Shaping a minibinder around a tryptophan

A tryptophan, with its broad, flat indole ring, is the landmark of this site on the bacterial enzyme symmetrical bis(5'-nucleosyl)-tetraphosphatase. A 64-residue minibinder meets it with two helices. Every structure and every outcome described here is a computed prediction, and none has been measured.

Target sequence: MATIAIGDVQGCYDQLMRLLESAGFDERRDRLWFVGDLVNRGPQSAATVRFVKGLGSRAVTVLGNHDLALLVVAEGLAKAHAGDTFGEILAAPDREELLAWLRRQKMMHAEGGYAMVHAGLLPQWSVARALGLAREVEAALSGPGYREFLRNMYGNEPGRWRDDLAGYDRLRIIVNAMSRMRLVSADGTMEFGHKLGLVNLPAGYMPWYDVPGRASGGTPVIFGHWAALGLVLRDDVVCLDTGCVWGRDLSALRLDDRRLFQCDCAEMAGKASEDSSQ

Starting binder: LKFYNITDEQYDENEKIFAKVARKVAAGYKALRETGKRVNPEDLDLYQRLFESLEDYEDRMKWG

Computed backbone of the complex, before any changes:
Amino acid sequence: MATIAIGDVQGCYDQLMRLLESAGFDERRDRLWFVGDLVNRGPQSAATVRFVKGLGSRAVTVLGNHDLALLVVAEGLAKAHAGDTFGEILAAPDREELLAWLRRQKMMHAEGGYAMVHAGLLPQWSVARALGLAREVEAALSGPGYREFLRNMYGNEPGRWRDDLAGYDRLRIIVNAMSRMRLVSADGTMEFGHKLGLVNLPAGYMPWYDVPGRASGGTPVIFGHWAALGLVLRDDVVCLDTGCVWGRDLSALRLDDRRLFQCDCAEMAGKASEDSSQ
Amino acid sequence: LKFYNITDEQYDENEKIFAKVARKVAAGYKALRETGKRVNPEDLDLYQRLFESLEDYEDRMKWG
């Protein structure tokens, strides 16, 4: 029995299947952890969600920004844009089951000495604190007010954590840190404009995981989201987003022995957002 | 080629160019693995700038 953490799949179902085969995944015994962004840009978002849902308790999934965007579009609260490929899910006969399953997924997970989040943790948040904050968002998504939560989820403010934040401002900063953050200032203010890796960083900003003395230090945090950063294999953080949907690689880490597996995604190059209607 | 504050039409243009350069970059990594030939640095630079452009547009359109 092994636990295998998987980077951003983004509808690259065939690549996921090849990766799992090469890792020797036994779906009766092994467990998978998904860093989020199961859907969008790639051609097989529905197959991806059906597979992960079908694993039941053998899979742990945290939500990424593309998974959340699907939920917003599904409720009619925003329109899909050029580049979005999750319309297959919205047209599927089982769409309600898939969407309901997605709304019940986690924002953050911790188990076996690892934590996992799609994007990152603000420097004030211990792992224990962050898990409680994640549960607040999870309750909003799975509860009867989820449509109103989604209506209020978008926005970039507030950009800095305060313990007395309340209501949708509080939920929004939790979502933004856990699903969108890359860079943060030393005082914990998020920055959303930088999309590159570690080049040309805006003055005063650093990767969220490099803030000195961050409260989540001491627990290795697995994340994705930051495709331009790519693979990071450190004792304190693991980034598994290696840009499969962009034609790079799909990455998995077996947590038991920290063995890396990768699937070549070159065939996906130029297929992101490709659509016969365009 | 404009990378920031782009229109829907400019996004479509950038995505078409990105698709072409992404295929070149993917072929370059395959050749690197097979023969050791380096990926063309101009293709990598254009790939990265277009990647940023597409991500910025999508983030602005969804999140503000």
């Amino acid at each position: 029995m092994a636990t295998i953490a998987i980077g951003d799949v983004q509808g690259c179902y065939d690549q996921l299947m090849r990766l799992l085969e090469s890792a020797g995944f036994d779906e009766r015994r092994d467990r998978l952890w998904f860093v989020g962004d199961l859907v969008n840009r790639g051609p097989q978002s529905a197959a991806t969600v059906r597979f992960v849902k079908g694993l039941g308790s053998r899979a742990v999934t945290v939500l990424g920004n593309h998974d959340l965007a699907l939920l917003v579009v599904a409720e009619g609260l925003a329109k899909a844009h050029a580049g979005d490929t999750f319309g297959e899910i919205l047209a599927a006969p089982d769409r309600e089951e898939l969407l309901a399953w997605l709304r019940r997924q986690k924002m953050m997970h911790a188990e076996g000495g690892y934590a996992m989040v799609h994007a990152g943790l603000l420097p004030q948040w211990s792992v224990a604190r962050a898990l409680g904050l994640a549960r607040e968002v999870e309750a909003a998504l799975s509860g009867p007010g989820y449509r109103e939560f989604l209506r209020n989820m978008y926005g970039n403010e507030p950009g800095r954590w305060r313990d007395d934040l309340a209501g949708y401002d509080r939920l929004r900063i939790i979502v933004n840190a856990m699903s969108r953050m890359r860079l943060v200032s030393a005082d914990g203010t998020m920055e959303f404009g930088h999309k590159l890796g570690l080049v040309n960083l805006p003055a005063g900003y650093m990767p969220w995981y490099d803030v000195p003395g961050r409260a989540s230090g001491g627990t290795p945090v697995i994340f994705g989201h930051w495709a331009a950063l790519g693979l990071v294999l450190r004792d304190d953080v693991v980034c598994l987003d290696t840009g499969c949907v962009w034609g790079r690689d799909l990455s998995a880490l077996r947590l038991d022995d920290r063995r890396l597996f990768q699937c070549d995604c070159a065939e996906m190059a130029g297929k992101a957002s490709e659509d016969s209607s365009q | 080629l404009k990378f920031y504050n782009i229109t829907d039409e400019q996004y479509d243009e950038n995505e078409k160019i990105f698709a072409k350069v992404a295929r070149k970059v993917a072929a370059g990594y395959k050749a690197l693995r097979e023969t050791g030939k380096r990926v063309n640095p101009e293709d990598l630079d254009l790939y990265q700038r277009l990647f940023e452009s597409l991500e910025d547009y999508e983030d602005r359109m969804k999140w503000g």

Binder residues Phe18, Phe51 and Leu54 gather around that tryptophan, the target's Trp246. Further along helix 2, the binder's Glu58 and Asp59 face basic side chains. Each round mutates the parent, meaning the best design so far.

The first round combines D59E and W63Y, and the variant ranks lower. In the parent, Asp59 forms salt bridges with the target's Arg180 and Lys195, while binder Trp63 lies against target residues Asn65, Met153, Tyr154, Val175 and Arg180. The variant cannot be placed reliably. A longer acid or a smaller, more polar ring might fit less well, but their effects cannot be separated, and neither is kept.

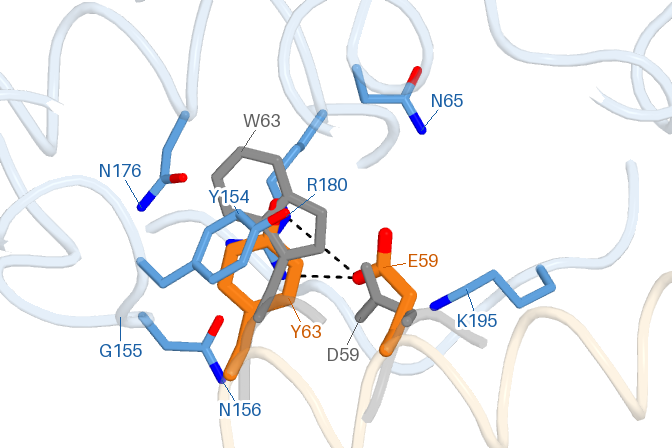
D59E and W63Y, with old side chains in gray, new ones in orange, and target residues including Tyr154, Arg180 and Lys195 in blue. Dashes in these pictures mark polar contacts in a single prediction; a bond that most other predictions lack is treated as absent in the text.

W63K, tried alone, is predicted to destabilize the complex severely. The parent's tryptophan supplies a wide nonpolar face, and its backbone hydrogen bonds to that of the target's Gly155. With lysine, no dependable binding arrangement emerges. A flexible, positively charged chain is probably a poor substitute for a ring beside the target's Arg180, and Trp63 stays.

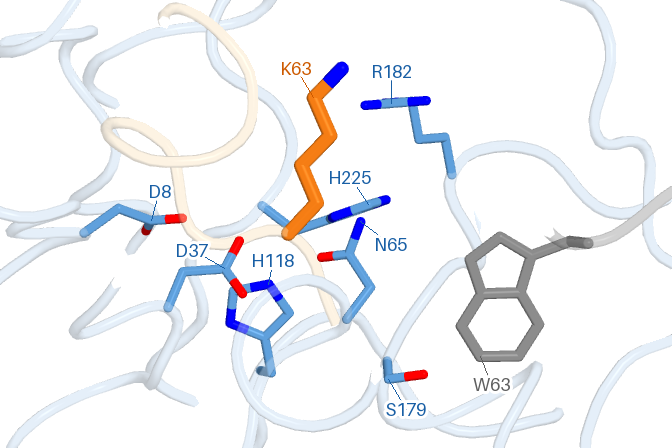
W63K laid onto the parent's pose, with target residues including Asn65, Ser179 and Arg182.

Next come Y47I and K62M, whose predicted effect is strongly negative. Binder Tyr47 hydrogen bonds to the backbone of the target's Trp246, and binder Lys62 pairs with the target's Asp84. Isoleucine has no hydroxyl and methionine no charge, so either loss could matter, though the variant's position is too uncertain to tell. Both are dropped.

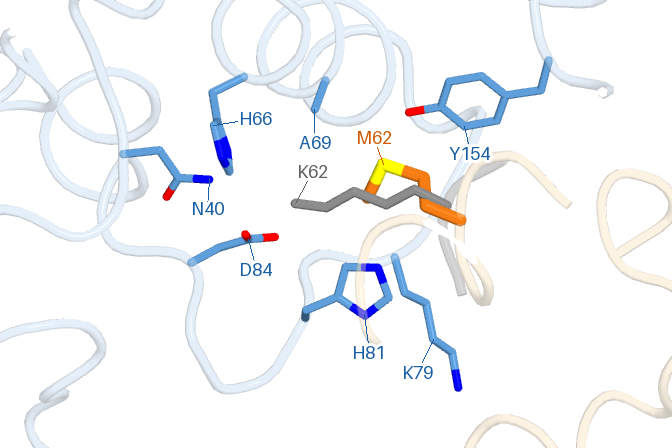
K62M with target residues including Ala69, His81, Asp84 and Tyr154.

With R33L, the design ranks far lower and is set aside. Arg33, on binder helix 1, forms a salt bridge with the target's Asp264, which leucine cannot do. However, the variant has no trustworthy placement, so the contacts do not establish whether the trouble is the missing bridge or the leucine itself.

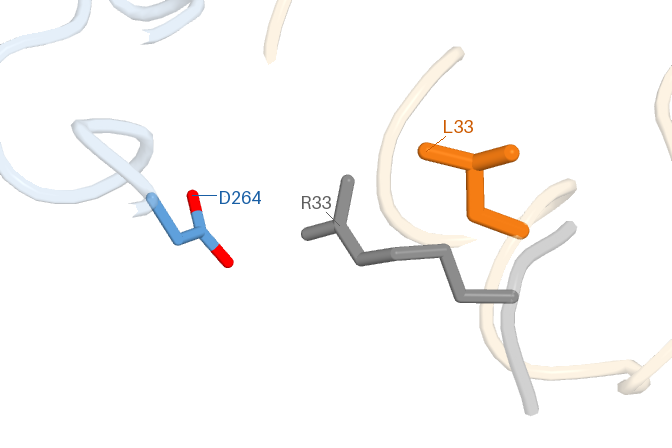
R33L laid onto the parent's pose, with the target's Asp264.

E52A is predicted to stabilize the complex greatly. Glutamate and alanine at this helix 2 position both rest against the target's Lys195 and Leu196. A plausible reading is that alanine fits there without the cost of stripping water from a carboxylate, and it also favors a helix. Some contacts disappear elsewhere, including that of binder Tyr11 with target Ala82, so the gain is not obvious from contacts alone. This variant becomes the parent.

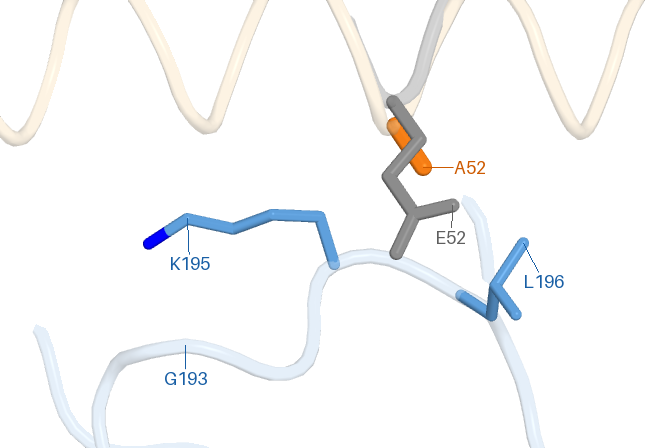
E52A with the target's Gly193, Lys195 and Leu196.

When A22V and R33H are made together, the modelled interface deteriorates sharply. Binder Ala22 only grazes the target, whereas valine presses on the target's Gly247 and Ala269. Histidine gives up the bridge to target Asp264. Although contacts appear elsewhere, binder residues Ala19, Arg23 and Tyr29 lose theirs, which suggests that helix 1 has shifted. Either mutation could be responsible, and the parent is unchanged.

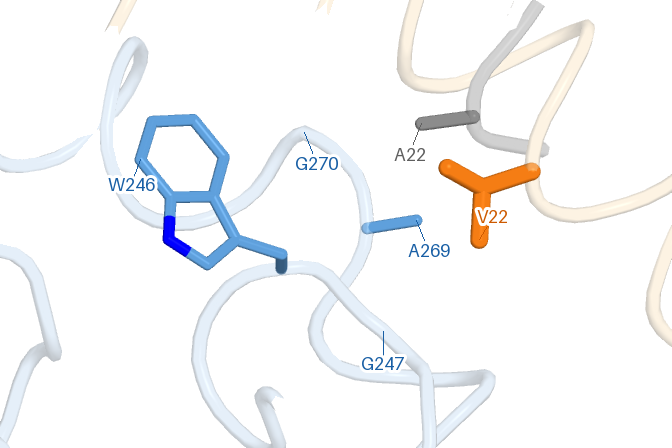
A22V with the target's Trp246, Gly247, Ala269 and Gly270.

The pairing of D8E with F51Q is predicted to be advantageous. Binder Asp8 has no lasting contact, and the longer glutamate just brushes the target's Ala82. Gln51 keeps the phenylalanine's contact with target Trp246 but lets go of Ala228. Meanwhile, binder Tyr11 returns to target Ala82 and hydrogen bonds to its backbone, and binder Glu15 meets target Ser273. The pair may let helix 1 settle more comfortably, and both mutations carry forward.

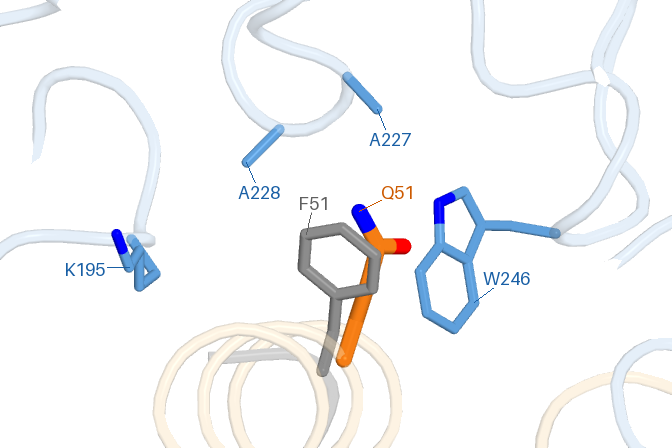
F51Q with the target's Lys195, Ala227, Ala228 and Trp246.

A22I follows, and is predicted to be highly damaging. In this parent, Ala22 sits against the target's Ala269, but isoleucine meets Trp246 instead. Binder Arg33 gains a salt bridge to target Asp249, while binder Tyr11, Glu15 and Ala19 all lose packing. The likely explanation is that a bulky, branched side chain displaces a closely fitted helix, which would also fit the earlier valine result. Alanine remains.

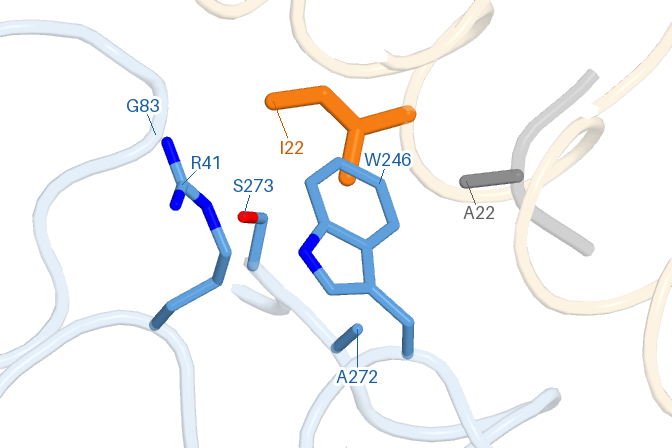
A22I, with the parent laid onto the new pose and target residues including Trp246, Ala272 and Ser273.

Q51M and E55L together leave the ranking essentially unchanged. Methionine lies against the target's Trp246, as glutamine does. Leucine preserves the glutamate's packing with target Lys195 and Trp246 but loses its salt bridge to Arg182. Binder Tyr11 and Tyr47 also give up some contacts. Added nonpolar surface may offset these losses, but with no net gain the parent stays.

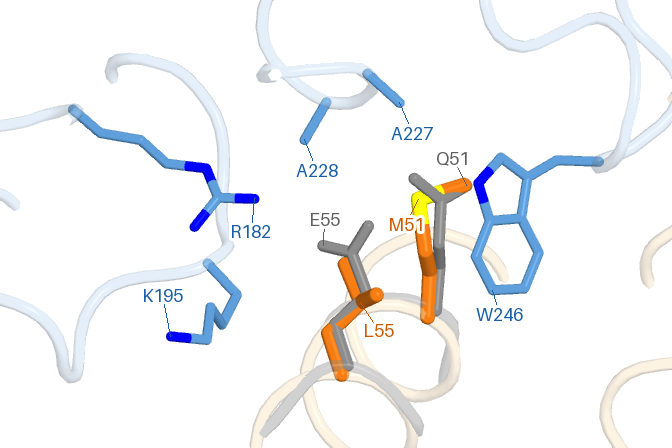
Q51M and E55L with target residues including Arg182, Lys195 and Trp246.

For R33E with Q48Y, the predicted effect is positive. Binder Gln48 hardly reaches the target's Leu196, while tyrosine settles against the target's Ala228. Glu33 has no stable partner, so the bridge to target Asp264 is gone, as is the hydrogen bond from binder Tyr11. The new ring contact may supply the gain, but neither mutation is tested alone. Evidently the bridge is dispensable here, which leaves the R33L result unexplained. Both mutations join the parent.

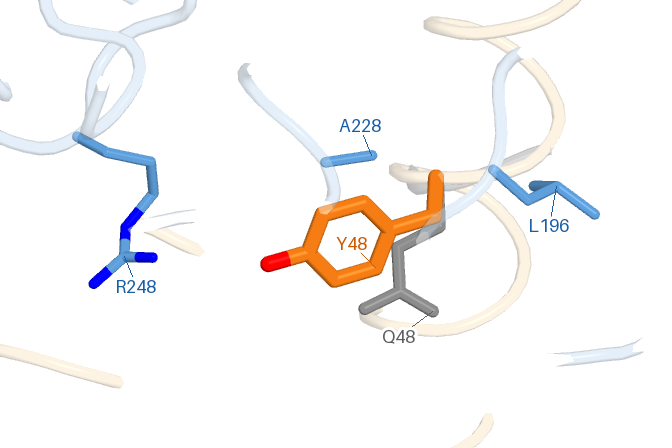
Q48Y with the target's Leu196, Ala228 and Arg248.

A variant carrying Y11Q and K62V ranks lower. Glutamine fails to hold the tyrosine's contact with the target's Ala82. Valine touches target His81 and Tyr154 but loses the lysine's contact with Ala69 and its salt bridge to Asp84. Both replacements are shorter, and lost reach or lost charge could account for the decline. Neither is retained.

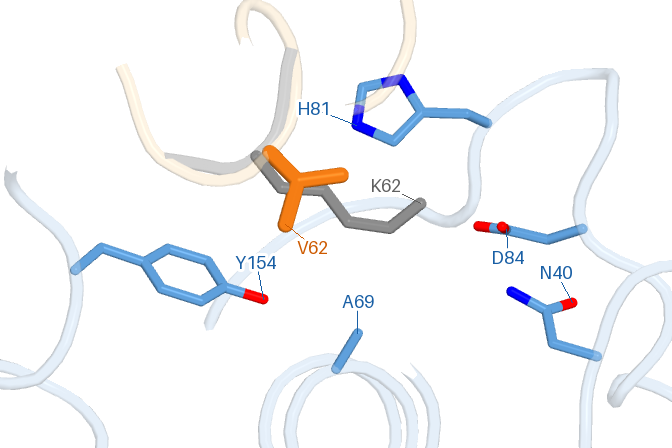
K62V with target residues including Ala69, His81, Asp84 and Tyr154.

Y29R and W63F are predicted to be tolerated, ranking about level with the parent. Arginine keeps the tyrosine's packing against the target's Arg248, adding a hydrogen bond to that residue's backbone and a salt bridge with target Asp249. Phenylalanine retains target Tyr154, Arg180 and the Gly155 backbone bond, and picks up Asn65, but misses Met153 and Val175. Binder Gly64 also loses its hydrogen bond to target Asn156. Gains and losses may cancel, and the parent stands.

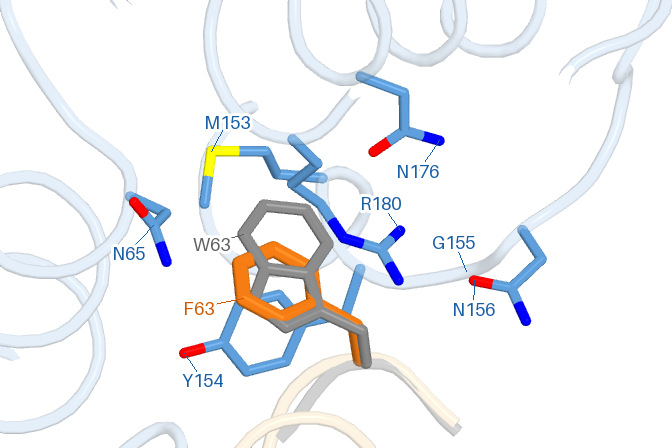
W63F with target residues including Asn65, Met153, Tyr154 and Arg180.

Y11L, on its own, is predicted to destabilize the complex substantially. The parent's tyrosine leans on the target's Ala82, and the leucine variant finds no convincing position. That modest contact hardly explains so large an effect, though the ring may help seat helix 1. Tyrosine is kept.

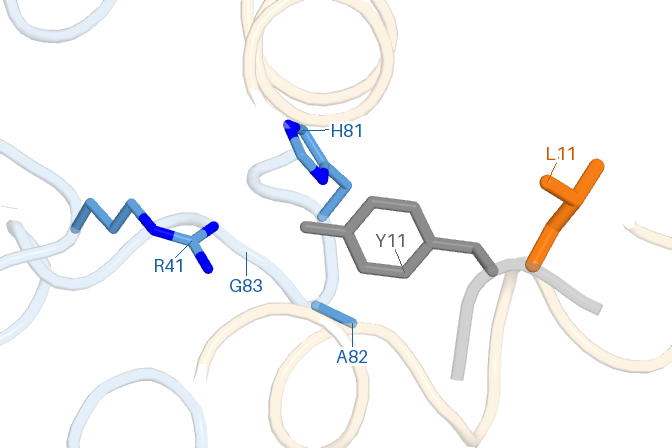
Y11L laid onto the parent's pose, with the target's Arg41, His81, Ala82 and Gly83.

With Q51K, the modelled interface deteriorates. Lysine still contacts the target's Trp246, but binder Leu54 comes away from that ring, and binder Glu15 loses a salt bridge with target Arg41. A positive charge may be unwelcome near the target's Lys195, since the uncharged residues tried here all appear in better-ranked designs. Gln51 stays.

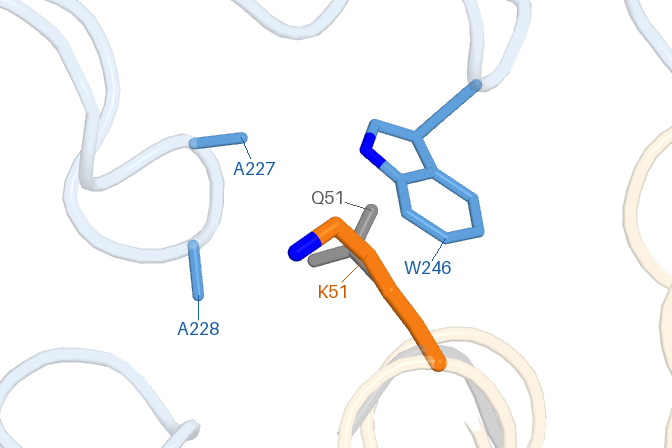
Q51K with the target's Ala227, Ala228 and Trp246.

The best design overall carries D8E, R33E, Q48Y, F51Q and E52A. It ranks far higher than the start, and its interface is predicted with confidence.

Final binder: LKFYNITEEQYDENEKIFAKVARKVAAGYKALEETGKRVNPEDLDLYYRLQASLEDYEDRMKWG

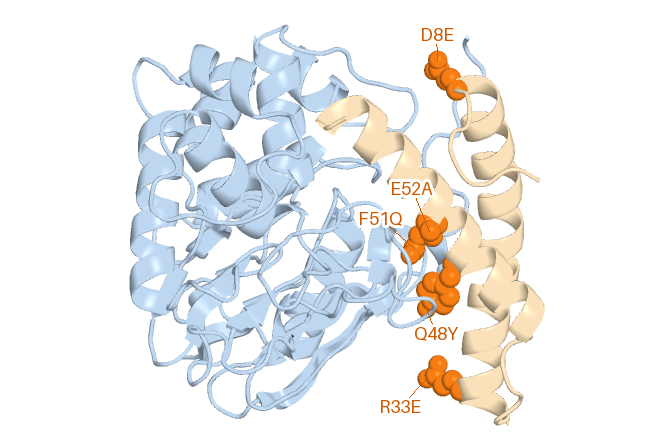
The final complex, with the target in pale blue, the binder in pale orange, and side chains that differ from the start as orange spheres.

The predictions favor a binder that surrounds the target's Trp246, using Phe18, Leu54 and an uncharged residue at 51, with Tyr47 bonding to the target backbone. They favor alanine at binder positions 22 and 52, tyrosine at 11, and an aromatic ring at 63, where tryptophan serves and phenylalanine is tolerated alongside Y29R. Tyrosine at 48 is favored in combination with R33E.

Around this core, the best model matches charges: binder Glu15, Glu55, Glu58 and Asp59 face the target's Arg41, Arg180, Arg182 and Lys195, while binder Lys62 reaches target Asp84. Not every salt bridge appears necessary. The clearest things to avoid in the binder, according to these predictions, are branched bulk at 22, lysine at 51 or 63, and leucine at 11 or 33.